# Redesigning an antibody against a Pseudomonadota cytoplasmic protein

The target is a cytoplasmic protein from Pseudomonadota, possibly just one domain of it: MPRSVRPLWKDVKTNYKLAGTHSCSLVFPNTCAIRMSEALVAAESALLNHFKTSGKNICPHGYVRGAQDLASILRNVWGKHDLGWVTPGSKPKNITGKRGVICYMNIPGYSGQGHIDLWNKTAPVGQAYWKASPIWFWKL

The starting antibody Fv, numbered sequentially along each chain: VH: EVQLVESGGGLIQPGGSLRLSCAASGLTISKYAMSWVRQAPGKGLEWVSVINYAGKTKYADSVKGRFTISRDNSKNTLYLQMNSLRAEDTAVYYCARYEHGFDSWGQGTLVTVSS VL: DIQMTQSPSSLSASVGDRVTITCQASQDIYKNLNWYQQKPGKAPKLLIYDASTLQTGVPSRFSGSGSGTDFTFTISSLQPEDIATYYCQQGLEPPLTFGQGTRLEIK

The two are predicted to dock like this:
């Protein structure tokens, strides 16, 4: 069985901060990956070493700066995403009722690596981008 | 299209005060880290100050306590209040957005501090 | 504060030459390193961010590499319009310090 350091949903959600309220006082825009990294580390401290040793770009606290970079690390640590989509266009039915981490890559018109966020049963905690390709989802 | 237009530069005596403005269009300044970067004549670039999307500010040691960065989101305008000016503050002052580095710059406004 | 040291301070090269500029940070900045071009009388222009990512619209003859403390900027085949001063800048944390610049001249 692949080893997993998947934290519980409640612990990640409790530590998931809105933009502008996270502990990093950096000048980085598009803070979604930093905020997700912070929440994941707060819920499962062993993830910090995975982030720091990943070779991906990080902030001074060791949080991953890019959404796609963070998704790549999570794929290595948690294994293959539980659900995935290629430009579904709208909310896929099979995500309904689930909770987890979702990453939207190659978002049309979006600069940077994409968006990573929490999903709560029927709605995003933050934002959703159903025109992205691919979209990866891990259950928590 | 992003445009940043600085104004408010000029000639001032040491100890004087000046307020620089940077009017932005094509971006919402409250969503980004916005900075002032200066360049003394014939010299390199020097970062001066930043205000981030959350309103947190940082300053170069050379200006700390004398300069104040601020913004007016309703006017989409960035400001730099410069007090107790010194000869070494003489420079072109650029307004810049920080997203992936300083990816948008104004054309600059010259501040000359001379007795 | 993080100091950024560029080498060389100036250089001359011929059209078509490969040009290399280096930048050293006083501490680990991971890949938080940006490169700018400034032509006389103009504002700086971002060329490369996060050590190696080419900004949109920048010609492919420009490239960057490195991580940690040692970074390299390369022009693969120098063009006449590349006369400029080039700056590196660390984007890890304020103060967002620049290198002292490298003045590039065409022979």
């Amino acid at each position: 069985m692949p080893r997993s350091v998947r934290p519980l949903w409640k612990d990640v959600k409790t530590n998931y901060k809105l933009a502008g309220t996270h502990s990093c006082s950096l000048v980085f825009p598009n803070t979604c990956a930093i905020r997700m990294s912070e929440a994941l580390v707060a819920a499962e401290s062993a993830l910090l070493n995975h982030f720091k040793t990943s070779g991906k770009n990080i902030c001074p606290h060791g949080y991953v700066r890019g959404a796609q970079d963070l998704a790549s690390i999570l794929r290595n640590v948690w294994g293959k995403h539980d659900l995935g989509w290629v430009t579904p266009g709208s909310k896929p039915k099979n995500i309904t009722g689930k909770r987890g981490v979702i990453c939207y890559m190659n978002i049309p018109g979006y600069s940077g690596q994409g968006h990573i966020d929490l999903w709560n049963k029927t709605a995003p905690v933050g934002q959703a981008y159903w025109k992205a390709s691919p979209i990866w989802f891990w259950k928590l | 299209e992003v445009q940043l237009v600085e104004s408010g530069g000029g000639l001032i005596q040491p100890g004087g005060s000046l307020r620089l403005s940077c009017a932005a269009s094509g971006l919402t300044i409250s969503k980004y880290a916005m900075s002032w970067v200066r360049q003394a004549p014939g010299k390199g670039l020097e970062w001066v100050s930043v205000i981030n999307y959350a309103g947190k500010t940082k300053y170069a040691d050379s200006v700390k306590g004398r300069f104040t960065i601020s913004r007016d989101n309703s006017k989409n305008t960035l400001y730099l209040q410069m007090n107790s000016l010194r000869a070494e503050d003489t420079a072109v002052y650029y307004c810049a957005r920080y997203e992936h580095g300083f990816d948008s710059w104004g054309q600059g406004t010259l501040v000359t501090v001379s007795s | 504060d993080i100091q950024m040291t560029q080498s060389p301070s100036s250089l001359s090269a011929s059209v078509g030459d490969r040009v290399t500029i280096t930048c050293q940070a006083s501490q680990d900045i991971y890949k938080n390193l940006n490169w700018y071009q400034q032509k006389p009388g103009k504002a700086p222009k971002l060329l490369i961010y996060d050590a190696s990512t080419l900004q949109t619209g920048v010609p492919s003859r420009f490239s960057g590499s490195g991580s940690g403390t040692d970074f390299t900027f390369t022009i693969s085949s120098l063009q006449p319009e590349d006369i400029a001063t080039y700056y590196c800048q660390q984007g890890l944390e304020p103060p967002l310090t620049f290198g002292q610049g490298t003045r590039l001249e065409i022979k």

Every structure and binding verdict here comes from prediction, and none has been measured.

## CDR-H3 and the VL loops

What happens in a trial of VH Tyr98 to Lys, VL Ile29 to Thr and VL Tyr30 to Leu? The model rates binding far less likely. In the starting design, VH Tyr98 rests against target Val27 and VL Tyr30 against target Ile58, while VL Ile29 grazes target Asn57. The variant cannot be placed reliably, leaving the cause open, and the start remains the incumbent, the best design so far.

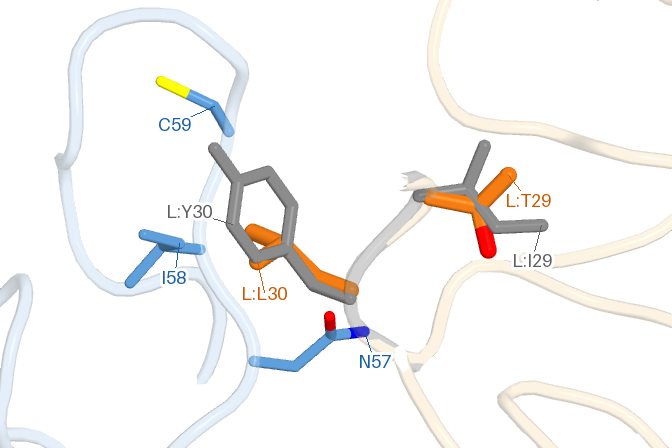
VL Tyr30 to Leu and Ile29 to Thr, overlaid on the earlier pose near Asn57 and Ile58, with old side chains gray, new ones orange and target residues blue. Dashes in these pictures mark polar contacts in a single prediction; the text counts only contacts that most of the models share.

How about VH Tyr53 to Arg, VL Asn32 to Asp and VL Leu92 to Tyr? These are predicted to destabilize the complex. VL Asn32 hydrogen-bonds to the target's Asn57, Arg65 and Ile58 backbone. Asp cannot donate hydrogen bonds as Asn does, a possible cost, though the new pose is too uncertain to tell.

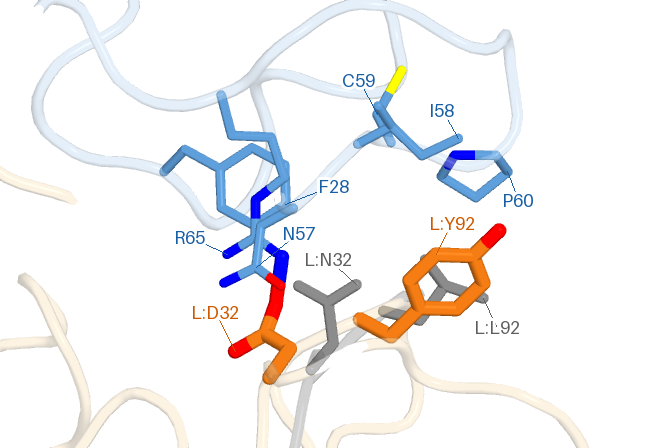
VL Leu92 to Tyr and Asn32 to Asp, with target Asn57, Ile58, Pro60 and Arg65.

Do VH Glu99 to Leu and VL Pro94 to Arg help? Binding is less likely, by the model, and no clear pose emerges. The original residues lie against target Pro29 and Val27 respectively, and a charged Arg may be a poor neighbor for the nonpolar valine.

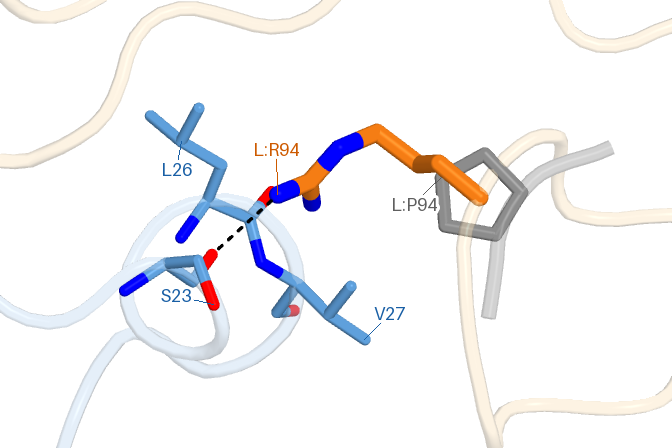
VL Pro94 to Arg beside target Leu26 and Val27.

What of VH Tyr53 to Ser, VL Tyr30 to Lys and VL Leu92 to Tyr? This design is more likely to bind, by the model, and becomes the incumbent. VH Ser53 only brushes target Gly20, where Tyr made fuller contact. VL Lys30 still lies along target Ile58, and VL Tyr92 covers target Cys59 and Pro60 as Leu did. Aromatic rings often sit well on proline, but the largely unchanged partners do not explain the gain.

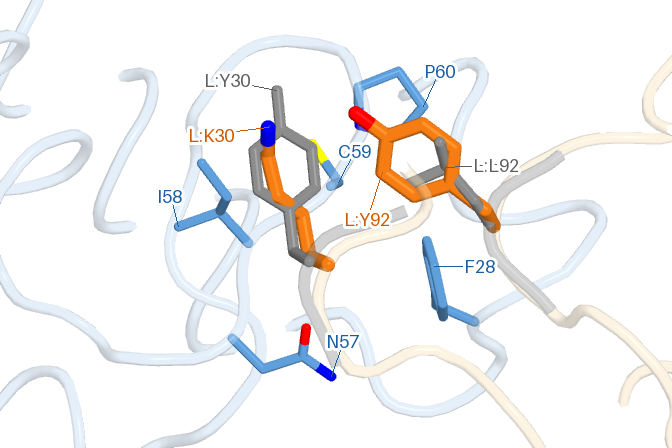
VL Leu92 to Tyr and Tyr30 to Lys, with target Ile58, Cys59 and Pro60.

Where do VL Lys30 to Arg, Glu93 to Pro and Pro94 to Leu lead? To a large predicted destabilization, with no dependable pose. VL Glu93 hardly reaches the target, but shifting a proline from position 94 to 93 could reshape the loop that meets target Val27.

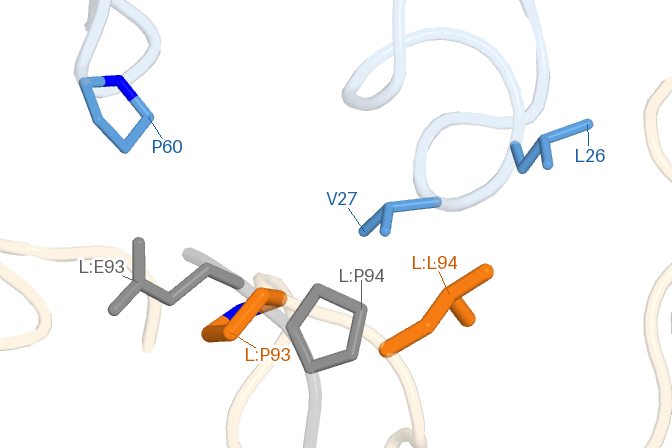
VL Pro94 to Leu and Glu93 to Pro near target Leu26, Val27 and Pro60.

And VH Tyr98 to Trp with VL Tyr92 to Gly? The model finds binding much less likely and cannot settle on a pose. Gly leaves no side chain to cover target Cys59 and Pro60, while Trp may crowd target Val27.

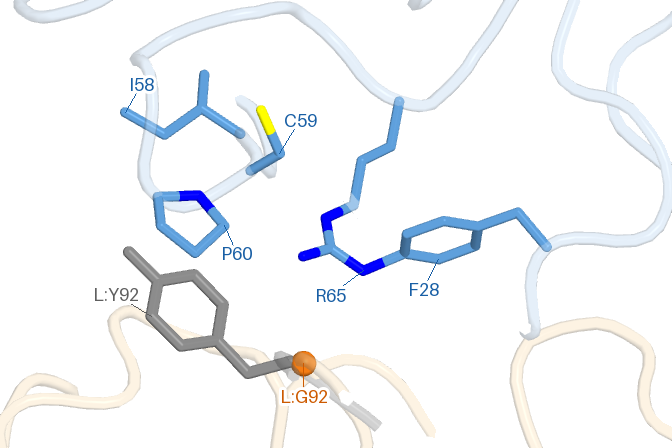
VL Tyr92 to Gly beside target Cys59 and Pro60.

## The CDR-L2 salt bridge and CDR-L3

How does VH Tyr32 to Lys with VL Asp50 to Tyr fare? It is predicted to destabilize the complex severely, leaving the arrangement unresolved. VH Tyr32 has no steady target contact, whereas VL Asp50 forms a salt bridge with target Arg65. Neutral Tyr cannot keep that charge pair, making it the likelier cause.

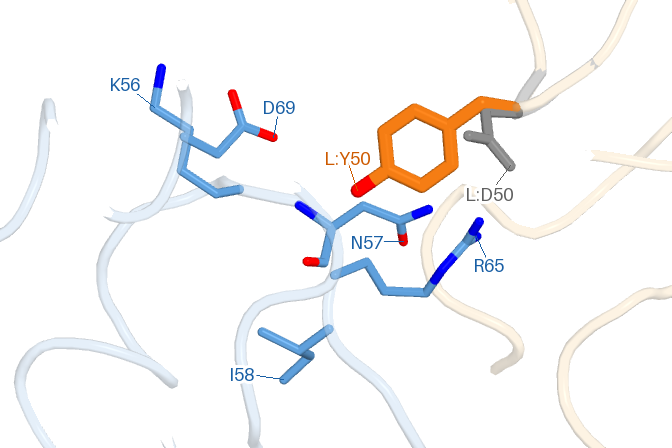
VL Asp50 to Tyr, overlaid on the earlier pose near target Asn57 and Arg65.

What follows from VL Tyr92 to Met and Glu93 to Tyr? Binding becomes far less likely, by the model. No trustworthy pose shows why, but flexible Met may cover target Cys59 and Pro60 less well than a flat ring.

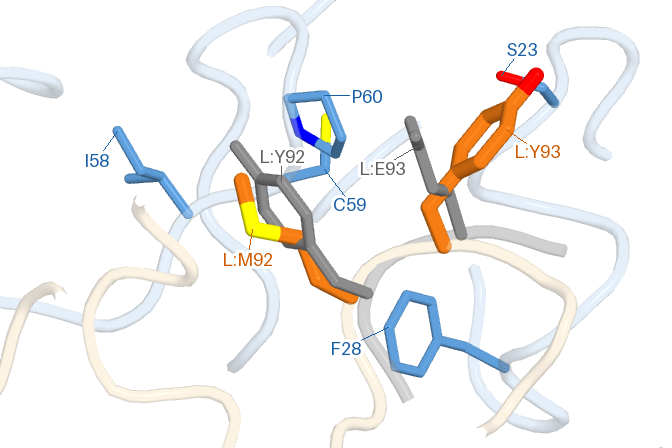
VL Tyr92 to Met and Glu93 to Tyr, with target Cys59 and Pro60.

## The VH loops and their VL neighbors

What do VH Val50 to Asp and Asn52 to Asp do? Predicted stability stays about the same, and the incumbent stands. VH position 50 skims target Leu26 either way. VH Asp52 keeps Asn's hydrogen bond to target Ser25 and its contact with Leu26, and fits closer against Ser25. Both side chains can accept a bond from serine, which may explain the tolerance.

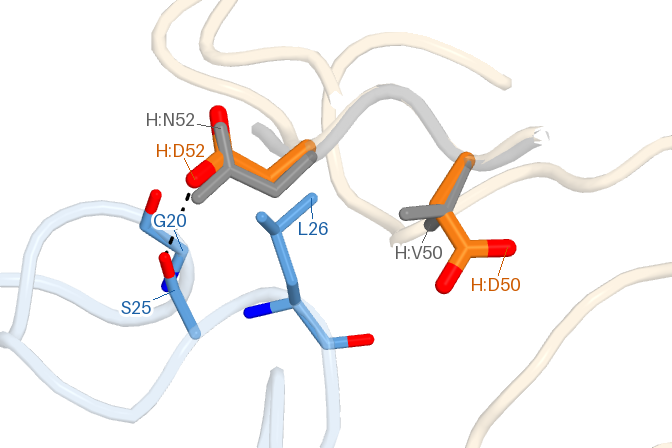
VH Asn52 to Asp and Val50 to Asp near target Ser25 and Leu26, with the old binder overlaid on the new pose.

What about VH Tyr98 to Leu, VL Asn32 to Gly and VL Pro94 to Gly? The model makes binding much less likely and offers no firm pose. Gly at VL 32 cannot supply the side-chain hydrogen bonds around target Asn57 and Arg65, and the other replacements both trim residues touching target Val27.

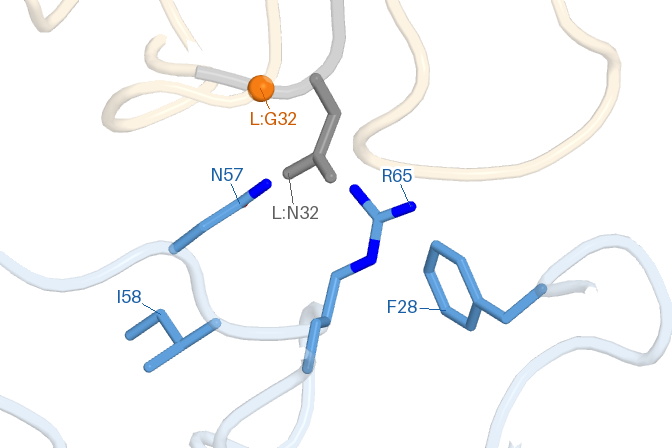
VL Asn32 to Gly, with target Asn57, Ile58 and Arg65.

Does a trial of VH Ser53 to Trp, Tyr98 to Phe and His100 to Tyr change things? A steep loss of stability is predicted. VH Ser53 and His100 touch the target only lightly, at Gly20 and around Ser111, so larger rings might not fit. With the pose uncertain, that remains a guess.

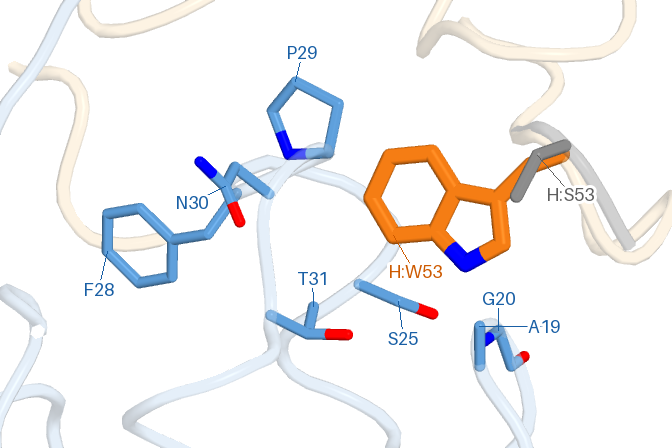
VH Ser53 to Trp, overlaid on the earlier pose near target Gly20, Ser25 and Pro29.

What if VL Lys30 to Tyr and Tyr92 to Leu restore the starting residues? The result is far less likely to bind, by the model, and has no reliable pose. VH Ser53 is still present, so it cannot sustain the earlier gain alone. One or both VL residues, facing target Ile58 to Pro60, appear to matter.

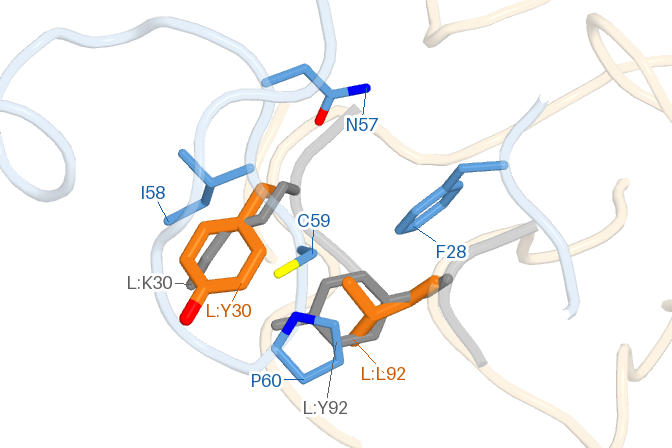
VL Tyr92 to Leu and Lys30 to Tyr beside target Ile58, Cys59 and Pro60.

How do VH Ala33 to Glu and VL Lys31 to Asn perform? They are predicted to destabilize the complex greatly, and its geometry becomes unclear. VH Ala33 sits near target Leu26 and Pro29, nonpolar surroundings that may reject a carboxylate. VL Lys31 bonds to target Asn57 through its backbone but also lies against it, a fit that shorter Asn could lose.

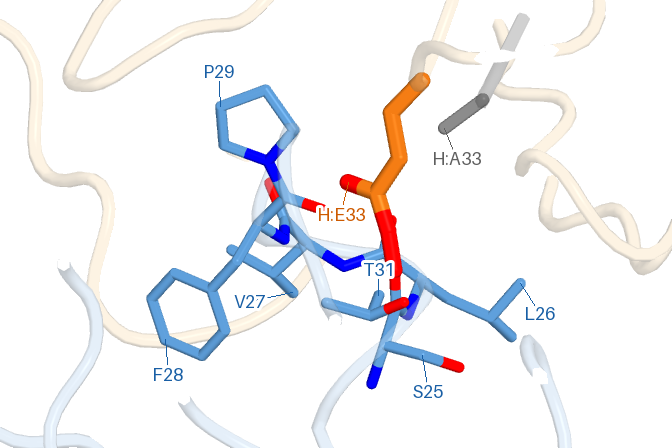
VH Ala33 to Glu near target Leu26 and Pro29.

## Around target Thr21, Leu26 and Val27

What comes of VH Lys56 to Arg and VL Gly91 to Leu? The pair is predicted to stabilize the complex and is carried forward. Where Lys grazed target Leu26, VH Arg56 lies against target Thr21 and hydrogen-bonds to its backbone, plausibly helped by its longer reach. VL Leu91, like Gly, only skims target Val27 and Phe28. VH Asn52 and Tyr98 also gain bonds to the target backbone, at Gly20 and Val27 respectively, so the credit is hard to divide.

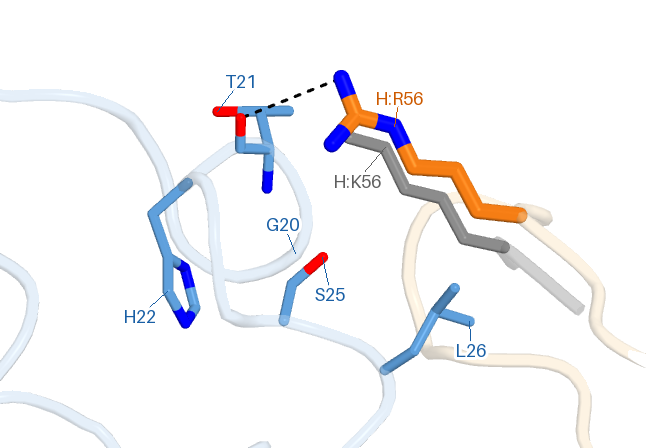
VH Lys56 to Arg, with target Gly20, Thr21 and Leu26.

And VH Arg56 to Ile with VH His100 to Tyr? Binding is far less likely, by the model. VH Ile56 touches target Thr21 and Leu26 but cannot make Arg's hydrogen bond, and VH Asn52 loses its bond to target Ser25. VH Tyr100 meets target Gly112 and bonds to the Gln113 backbone, while VH Glu99 and VL Asp50 gain bonds to target Ser111 and Asn57. These additions apparently fail to offset the losses at CDR-H2.

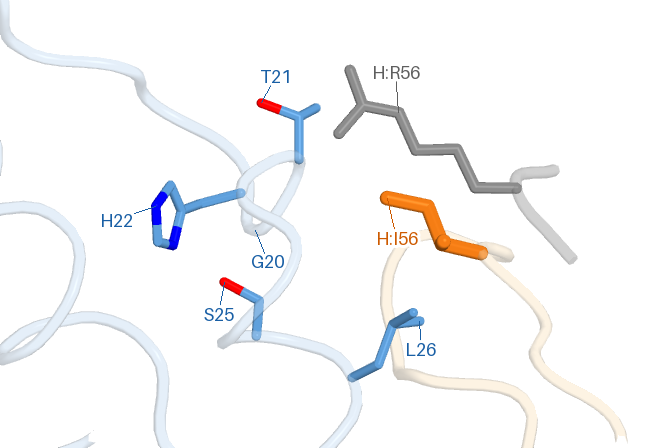
VH Arg56 to Ile beside target Thr21, Ser25 and Leu26.

What is the effect of VH Tyr98 to Asp and VL Pro94 to Leu? The model judges binding more likely, making this the incumbent. VH Asp98 gives up Tyr's bond to the target Val27 backbone and most of its contact with Val27 and Pro29. VL Leu94 spans target Leu26 as well as Val27, and VL Leu91 settles against Val27 and Phe28, though VL Leu96 loses touch with Val27. The leucines may take over this nonpolar patch, but Leu94 also appeared in a losing trial, so context seems to matter.

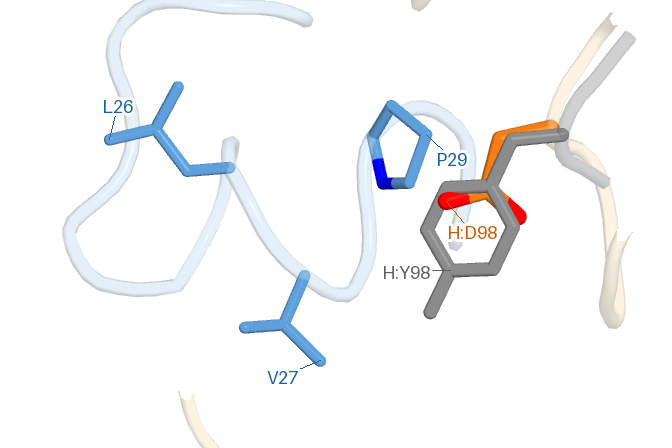
VH Tyr98 to Asp, with target Leu26, Val27 and Pro29.

What about VH Asn52 to Tyr, VL Tyr49 to Leu and VL Leu91 to Ser? A large destabilization is predicted, without a credible pose. Bulky Tyr is unlikely to reproduce VH Asn52's bonds to target Gly20 and Ser25. Leu lacks the hydroxyl of framework VL Tyr49, which bonds to target Ser111, and Ser offers target Val27 and Phe28 little cover.

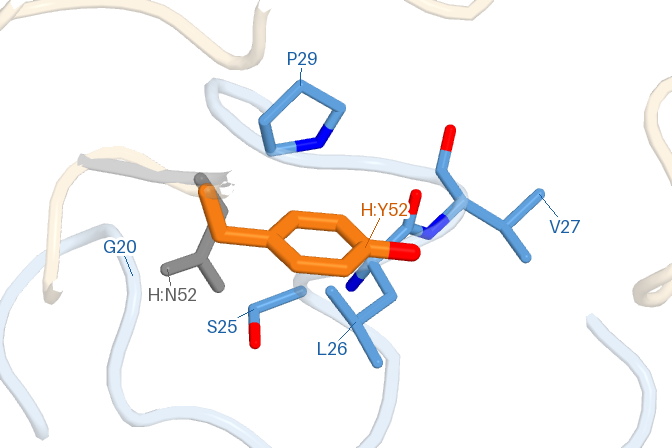
VH Asn52 to Tyr, overlaid on the earlier pose near target Gly20, Ser25 and Leu26.

## The whole interface

The best design carries VH Ser53, Arg56 and Asp98 with VL Lys30, Leu91, Tyr92 and Leu94. By the model it is far more likely to bind than the start, although its interface is predicted with only moderate confidence.

Its sequence: VH: EVQLVESGGGLIQPGGSLRLSCAASGLTISKYAMSWVRQAPGKGLEWVSVINSAGRTKYADSVKGRFTISRDNSKNTLYLQMNSLRAEDTAVYYCARDEHGFDSWGQGTLVTVSS VL: DIQMTQSPSSLSASVGDRVTITCQASQDIKKNLNWYQQKPGKAPKLLIYDASTLQTGVPSRFSGSGSGTDFTFTISSLQPEDIATYYCQQLYELPLTFGQGTRLEIK

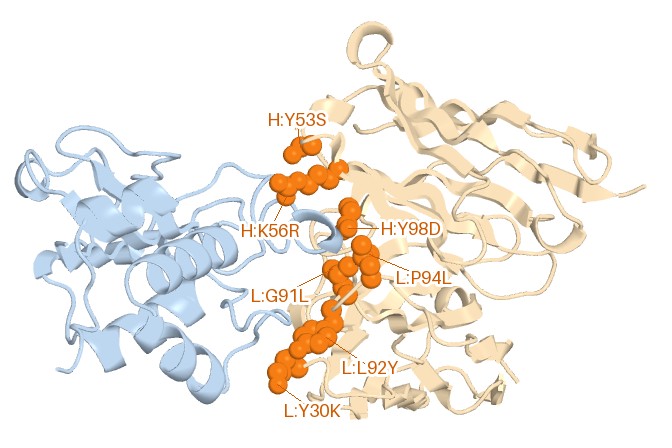
The final complex, with the target pale blue, the binder pale orange and side chains that differ from the start as orange spheres.

What does this target want? The predictions favor nonpolar cover for its Leu26, Val27 and Phe28, supplied by VL Leu91 and Leu94, with small VH Ala33 against its Pro29. Along its Ile58 to Pro60 stretch, they favor VL Lys30 and aromatic Tyr92 together.

The favored polar contacts come from VL Asn32 to target Asn57 and Arg65, acidic VL Asp50 to Arg65, VL Tyr49 to Ser111 and VH Glu99 to Asn30. On CDR-H2, compact, polar VH Asn52 and long VH Arg56 engage target Gly20, Thr21 and Ser25.

The predictions argue against glycine at VL contact positions, extra bulk at VH 33, 52 or 53, and giving up the salt bridge or the CDR-H2 hydrogen bonds. Because every trial combines replacements, these preferences are inferences about residues acting together.